# A nanobody against an actinomycete monooxygenase

The starting design was a nanobody (VHH) modelled against an antibiotic biosynthesis monooxygenase from Actinomycetota. The structures and binding effects described here came from computation, and none was measured.

Target sequence: MHCSVWRFEGDPDELERRYLGMLAEIPESNHLLHVAARTPQGLLIFDTCPSADAYRAFFEPGGPVMALFEKHGLIPTSREDHPVIRAYGSFSRLDEGTPTP

Starting nanobody: QVQLVESGGGLVQAGGSLRLSCAASGFTFSSYIMRWYRQAPGKEREWVAAIASDGSKTYYADSVKGRFTISRDNAKNTVYLQMNSLKPEDTAVYYCNVLAEVGNGLYFTYWGQGTQVTVSA

The two are predicted to dock like this:
């Protein structure tokens, strides 16, 4: 299992709007877990994927997802890619009013 | 270590042309997509163009499509922006950027210092 942390620095309100706009163009978003969170510095995205190879194929520079980031003005400040030692828990949607991909 | 240096900006009349260059160092240039952005006074930085690592695919913002051409020379570690049919609204500081690995799966976005393009009516 592989994980990535993406950081985007800027106005959190604006970055959230851009992120939600991008998701409206992608009907299916997650392989395993996708978390997008506001931070005082902007936006944080945490992703997991079955393997590092599957992740690289999906998020390679010049790939279709990176093109959508570009189109929507989501310029990453940094990215960290790491192997996952352990992941457990449950995830469910608790609020129907919250937009989700 | 990563360094991007833009050049080729200047003052030009509307309808004119300029060619921007971005000289890159400190990373394996041929492995990365390269991008041009611009920022006009009082506005947010906006994307202009992108080019795949091998130059095989190019992408443009609608506002510049058909007028601007992005290219690269991987032997010279340089990306170019040919700007034709320039308009006053193209007036901005132009930046190149890259999201490059610095080691151990850590990537940062690097910017050049920018080059000013001014298009007079």
């Amino acid at each position: 299992m592989h994980c990535s942390v993406w950081r985007f620095e800027g106005d959190p309100d604006e970055l959230e709007r851009r992120y939600l706009g991008m998701l409206a163009e992608i009907p299916e978003s997650n392989h395993l877990l996708h978390v997008a969170a506001r931070t005082p510095q902007g936006l944080l995205i945490f992703d997991t994927c079955p393997s590092a190879d599957a992740y690289r194929a999906f998020f390679e520079p010049g790939g279709p997802v990176m093109a959508l980031f570009e189109k929507h003005g989501l310029i990453p400040t940094s990215r960290e890619d790491h192997p996952v030692i352990r992941a457990y828990g449950s995830f469910s949607r608790l609020d129907e009013g919250t937009p989700t991909p | 270590q990563v360094q991007l240096v833009e050049s080729g900006g200047g003052l030009v009349q509307a309808g004119g042309s300029l060619r921007l260059s971005c000289a890159a160092s400190g990373f394996t240039f041929s492995s990365y997509i390269m991008r041009w952005y611009r920022q006009a006074p009082g506005k947010e930085r906006e994307w202009v163009a992108a080019i795949a690592s091998d130059g095989s695919k190019t992408y443009y913002a609608d506002s510049v499509k058909g007028r601007f051409t992005i290219s690269r020379d991987n032997a010279k570690n340089t990306v170019y922006l040919q700007m034709n049919s320039l308009k006053p609204e193209d007036t901005a500081v132009y930046y190149c950027n890259v999201l490059a690995e610095v080691g151990n799966g850590l990537y940062f976005t690097y910017w050049g210092q920018g080059t000013q393009v001014t298009v007079s009516a």

Residues are numbered sequentially along each chain, not by an antibody scheme. The nanobody's CDR3 lay along the target strand T77–D81, paired through backbone hydrogen bonds from G105, Y107 and T109. In CDR1, R35 formed a salt bridge with E70 on a target helix. Framework residues Y37 and W111 rested on target I75, and W47 on target E70. Each mutant was compared with the working design, the best one so far.

## CDR3 and CDR1 along the strand and helix

The first mutant combined N97->S, Y107->G, F108->L and T109->S. Binder N97 had grazed target I75, while the other three lay against target R79, S78 and T77, respectively. The variant was dropped, with far weaker predicted binding. It had no reliable pose, perhaps because so much bulk left the strand at once.

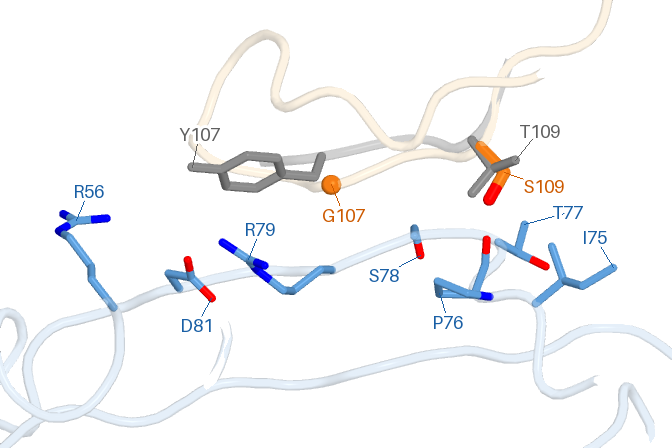
Y107->G and T109->S overlaid on the earlier pose near target T77 and R79, with old side chains gray, new ones orange and target residues blue. In every panel, a dashed line is a polar contact in that particular model; some don't hold up in repeat predictions, and the text doesn't count them.

R35->Q and Y107->E replaced the binder's partners for target E70 and R79. These edits seemed to hurt predicted binding badly, and no convincing pose emerged. A glutamate near target R79 evidently did not make up for losing a salt bridge and a ring.

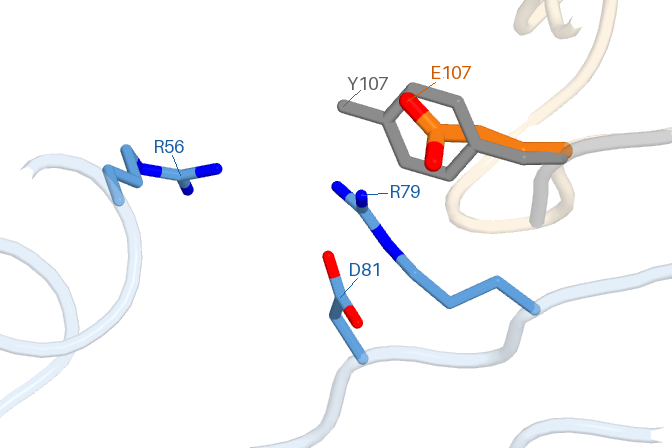
Y107->E overlaid on the earlier pose near target R56, R79 and D81.

I33->Y and T109->V altered a contact with target P61 and a hydrogen bond to the backbone of target P76. For predicted binding, the pair was very harmful. Docking became uncertain; valine lacks threonine's hydroxyl, though the bulky tyrosine could also have been responsible.

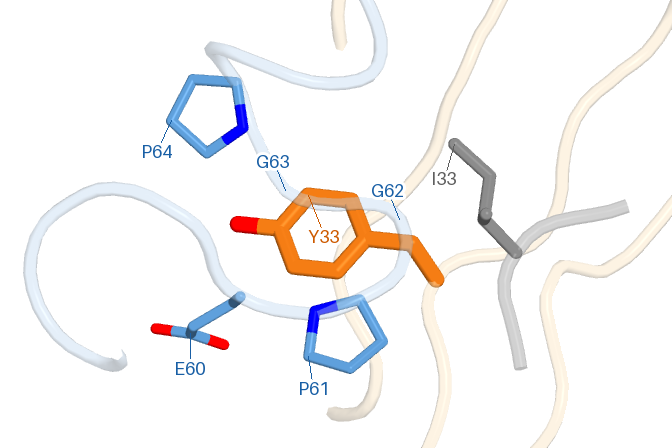
I33->Y beside target E60, P61 and G62.

Y107->N and F108->Q exchanged the rings lying on target R79 and S78. This variant was also set aside, as it was predicted to bind worse. Its placement was unreliable, possibly because polar amides covered the strand less well.

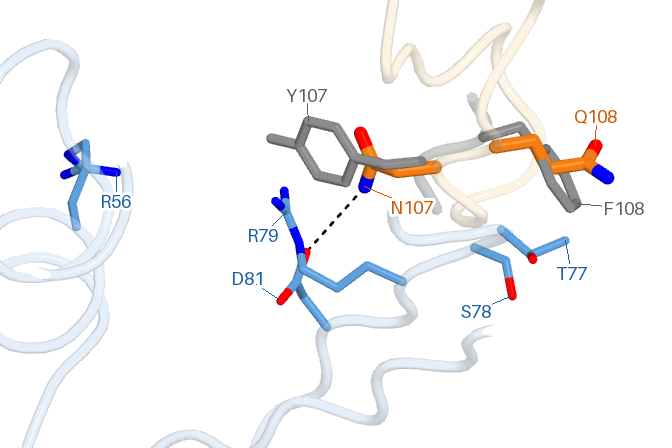
Y107->N and F108->Q near target S78 and R79.

## The loop at target P61 and the patch at target W6

Y59->V changed a CDR2 residue that brushed target G62, and A100->V a CDR3 residue with no lasting contact. The edits seemed to help predicted binding, and both entered the working design. Binder V59 and K57 now lay against target P61, and K57 hydrogen-bonded to its backbone. A closer fit to this loop may have helped, although V100, still out of contact, could have acted indirectly.

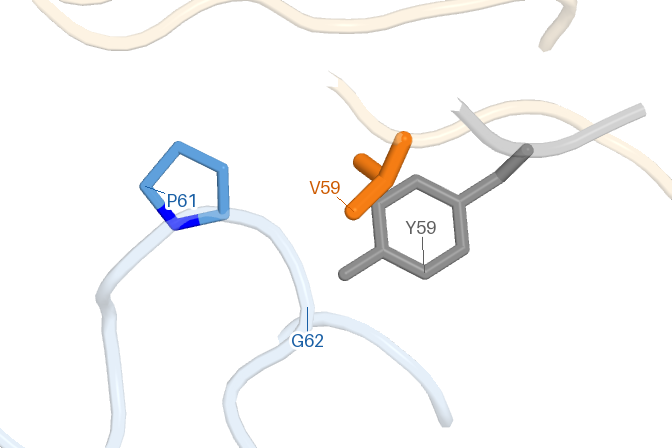
Y59->V beside target P61 and G62.

L99->F came with E101->D; binder L99 had only skimmed target W6 and R79, and E101 had no steady partner. For predicted binding, the combination was harmful. F99 covered target W6, P76, S78 and R79, while D101 stayed free, so the contacts did not explain the loss.

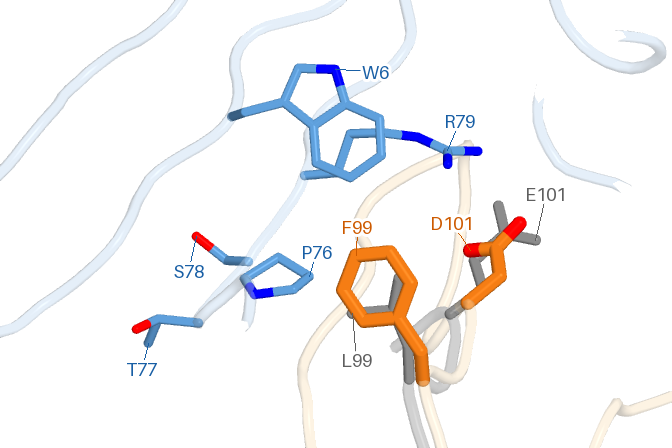
L99->F and E101->D near target W6, P76 and R79.

L99->F was then paired with I33->R, at the residue resting on target P61. This variant was kept, with far stronger predicted binding. F99 covered the same patch, and R33 joined R35 in a salt bridge to target E70, while binder K57 and V59 let go of target P61. Since F99 had not sufficed in the previous mutant, the added charge pairing probably mattered.

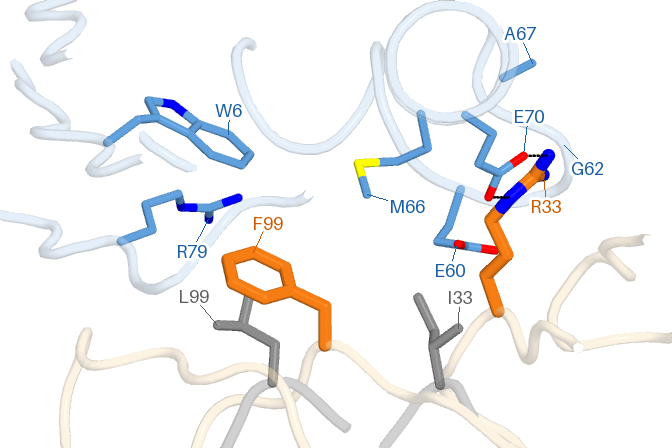
L99->F and I33->R near target W6, M66 and E70.

R33->S and A52->Q changed the new partner of target E70 and a CDR2 residue without steady contact. They seemed to weaken predicted binding greatly. S33 hydrogen-bonded to the backbone of target G62 and Q52 just reached that residue, apparently a poor exchange for a salt bridge.

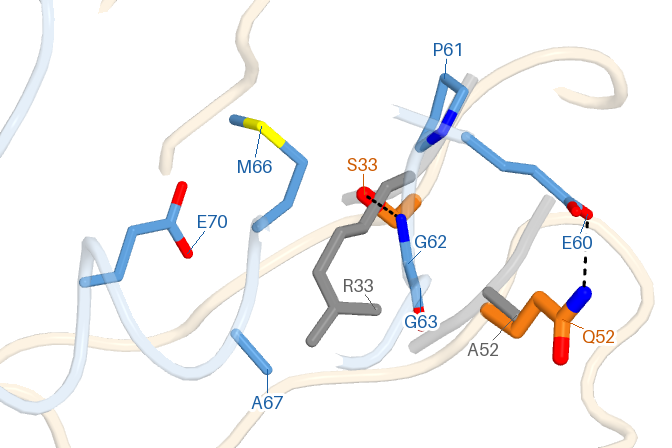
R33->S and A52->Q near target G62 and E70.

## The strand edge and the acidic helix

G105->S and Y107->R changed residues whose backbones paired with target D81 and R79. For predicted binding, this was very harmful, and the model settled on no dependable pose. The new arginine may have been repelled by target R79, or the loop may have needed glycine's flexibility.

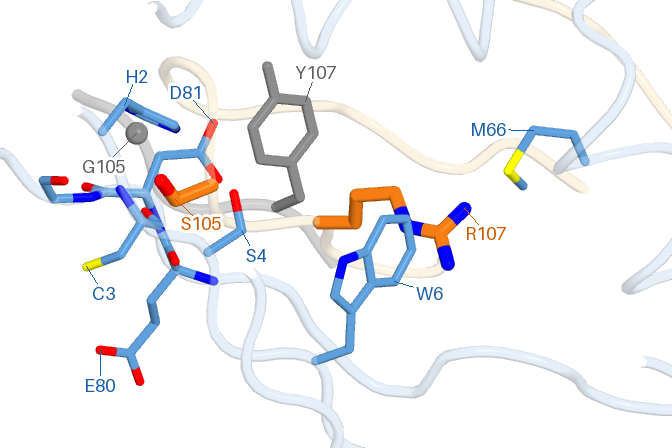
Y107->R and G105->S overlaid on the earlier pose near target W6, E80 and D81.

A50->M enlarged a residue at the fringe of target E70, and F99->R replaced the ring on target W6. The variant was discarded, with much poorer predicted binding. No trustworthy pose remained, plausibly because a charge suited the largely nonpolar patch badly or methionine crowded the helix.

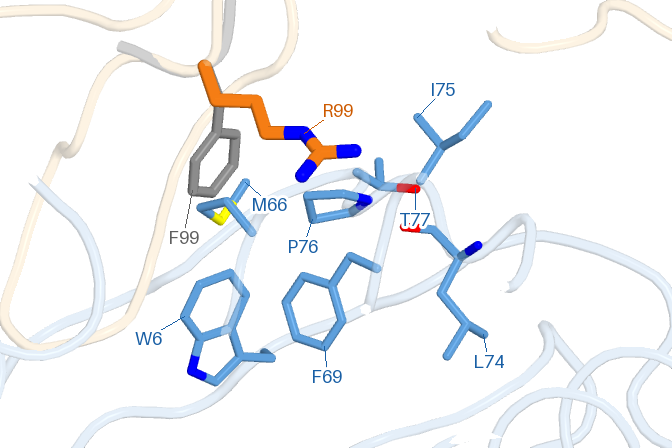
F99->R overlaid on the earlier pose near target W6, M66 and P76.

S31->R altered a position with no steady contact, and R35->Q one of the arginines on target E70. The pair seemed to hurt predicted binding severely. R31 found no partner, while Q35 held target E70 by a neutral hydrogen bond, suggesting that positive charge helped only where it met the carboxylate.

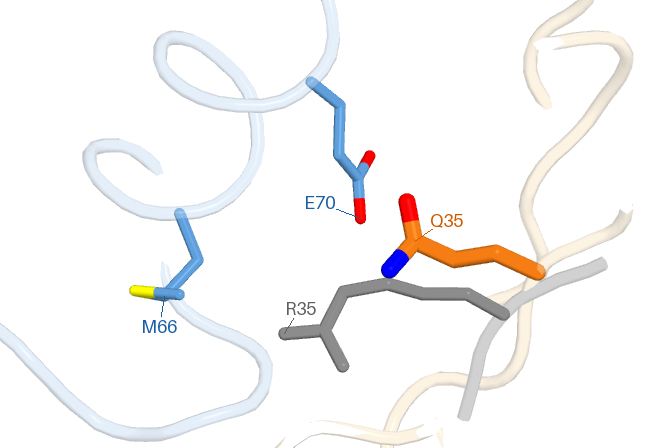
R35->Q beside target M66 and E70.

Y107->H and T109->S shrank residues bonded to target R79 and to target P76 and T77. For predicted binding, they were harmful. The existing hydrogen bonds survived and H107 added one to target R79, so the contacts offered no clear cause; the smaller side chains may have buried less surface.

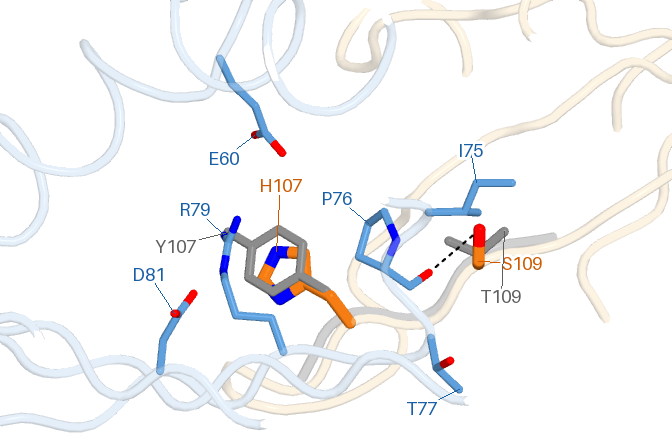
Y107->H and T109->S near target P76, T77 and R79.

## CDR2 and the rings of CDR3

The next mutant carried S56->N, V59->W, F99->Y and L106->H. Binder S56 had been free, V59 had brushed target E70, F99 had covered the target W6 patch, and L106 had lain on target E80. It was dropped, being predicted to bind far worse. With four edits and no credible pose, the cause could not be assigned.

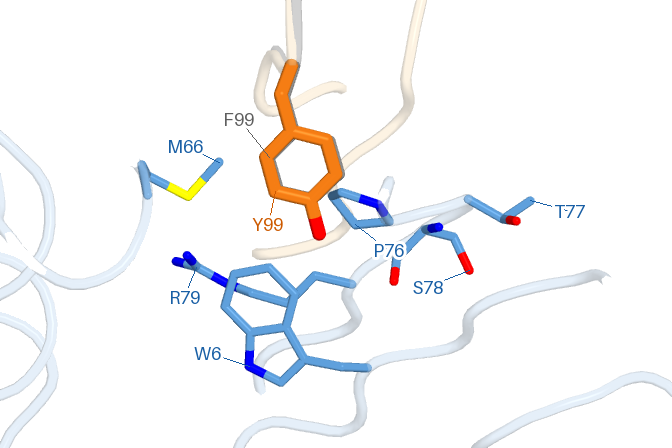
F99->Y overlaid on the earlier pose near target W6, P76 and R79.

R33->S returned with Y107->F, at the contacts with target E70 and R79. These edits seemed to hurt predicted binding. F107 preserved tyrosine's contacts, whereas S33 merely touched target P61, again implicating the missing salt bridge.

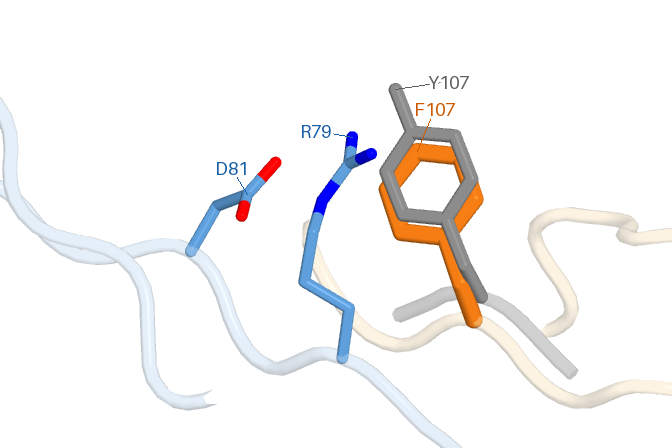
Y107->F near target R79 and D81.

R33->Q, S53->A, V59->Y and F99->L came together. Binder R33 had bridged to target E70, S53 and V59 had grazed target P61 and E70, and F99 had spanned the target W6 patch. For predicted binding, the set was very harmful. Q33 and Y59 bonded to the backbone around target P61, A53 made no contact, and L99 held only target W6. The loop contacts apparently could not replace the salt bridge and the broad ring contact.

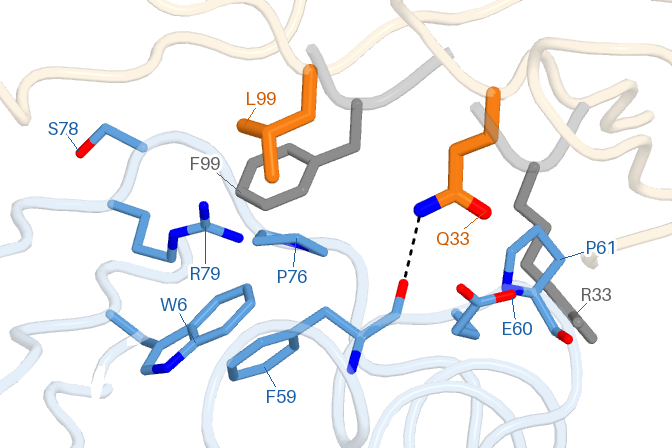
R33->Q and F99->L near target W6, P61 and R79.

S53->G and V59->Y changed those same light contacts, alongside N104->G at a free position and Y107->W on target R79. The variant was predicted to bind better, and all four edits joined the working design. W107 kept the backbone pairing, lay against target E60 and R79, and hydrogen-bonded to target D81. Y59 rested on target A67, G104 brushed target D81, and G53 was free. The larger indole, with its NH donor, was a plausible contributor, but was never tested alone.

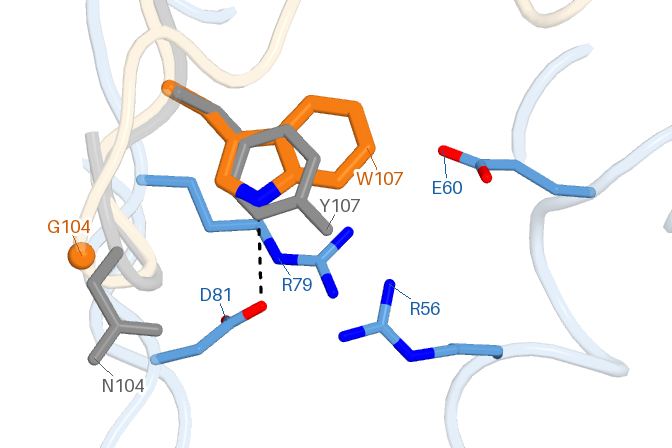
Y107->W and N104->G near target E60, R79 and D81.

F99->M and G105->K replaced the ring on target W6 and the glycine paired with target D81. They seemed to hurt predicted binding greatly. M99 reached the same residues, and K105 kept the pairing and added target H82, leaving the loss unexplained by contacts. Methionine's flexibility or backbone strain without glycine may have contributed.

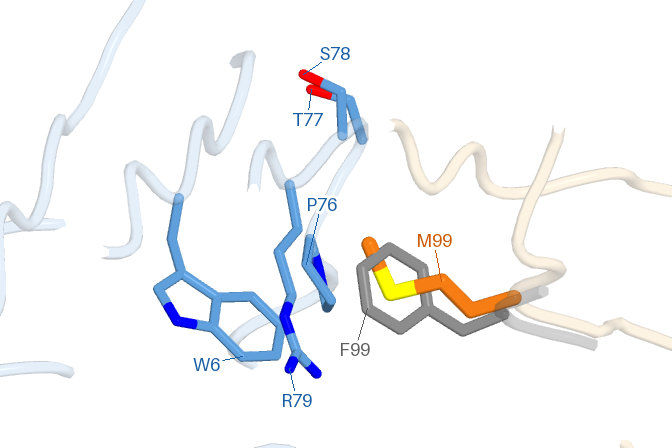
F99->M near target W6, P76 and R79.

## The whole interface

The best design was the mutant that introduced W107. It differed from the start by I33->R, S53->G, L99->F, A100->V, N104->G and Y107->W, position 59 having returned to tyrosine. It had a confidently modelled interface and far better predicted binding than the start.

Final nanobody: QVQLVESGGGLVQAGGSLRLSCAASGFTFSSYRMRWYRQAPGKEREWVAAIAGDGSKTYYADSVKGRFTISRDNAKNTVYLQMNSLKPEDTAVYYCNVFVEVGGGLWFTYWGQGTQVTVSA

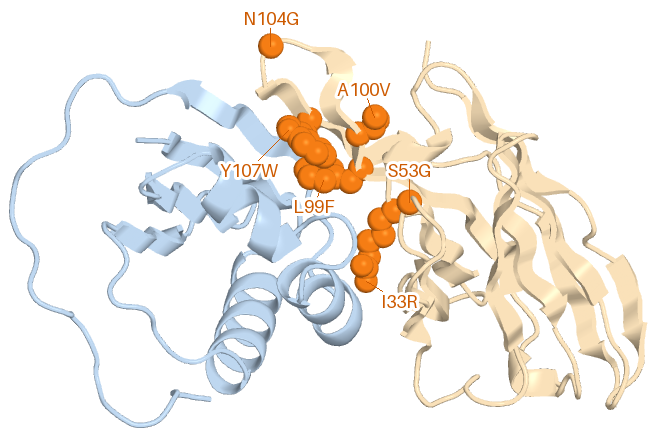
The final complex, with the target pale blue, the binder pale orange and side chains that differ from the start as orange spheres.

The predictions favored a binder with arginines at 33 and 35 converging on target E70, and a CDR3 paired with the target strand through G105, residue 107 and T109. They favored phenylalanine at 99 over target W6 and P76, in company with R33, and a large aromatic at 107, tryptophan in the best design, across target R79. Binder L106 and F108 covered the rest of the strand, with Y37 and W111 on target I75.

Because edits always came in groups, these preferences remain inferences. The predictions argued against neutralizing either arginine, placing small or charged side chains at 107, or replacing F99, G105, F108 or T109. Extra contacts with the target P61 loop were no substitute for the charge pairing at target E70.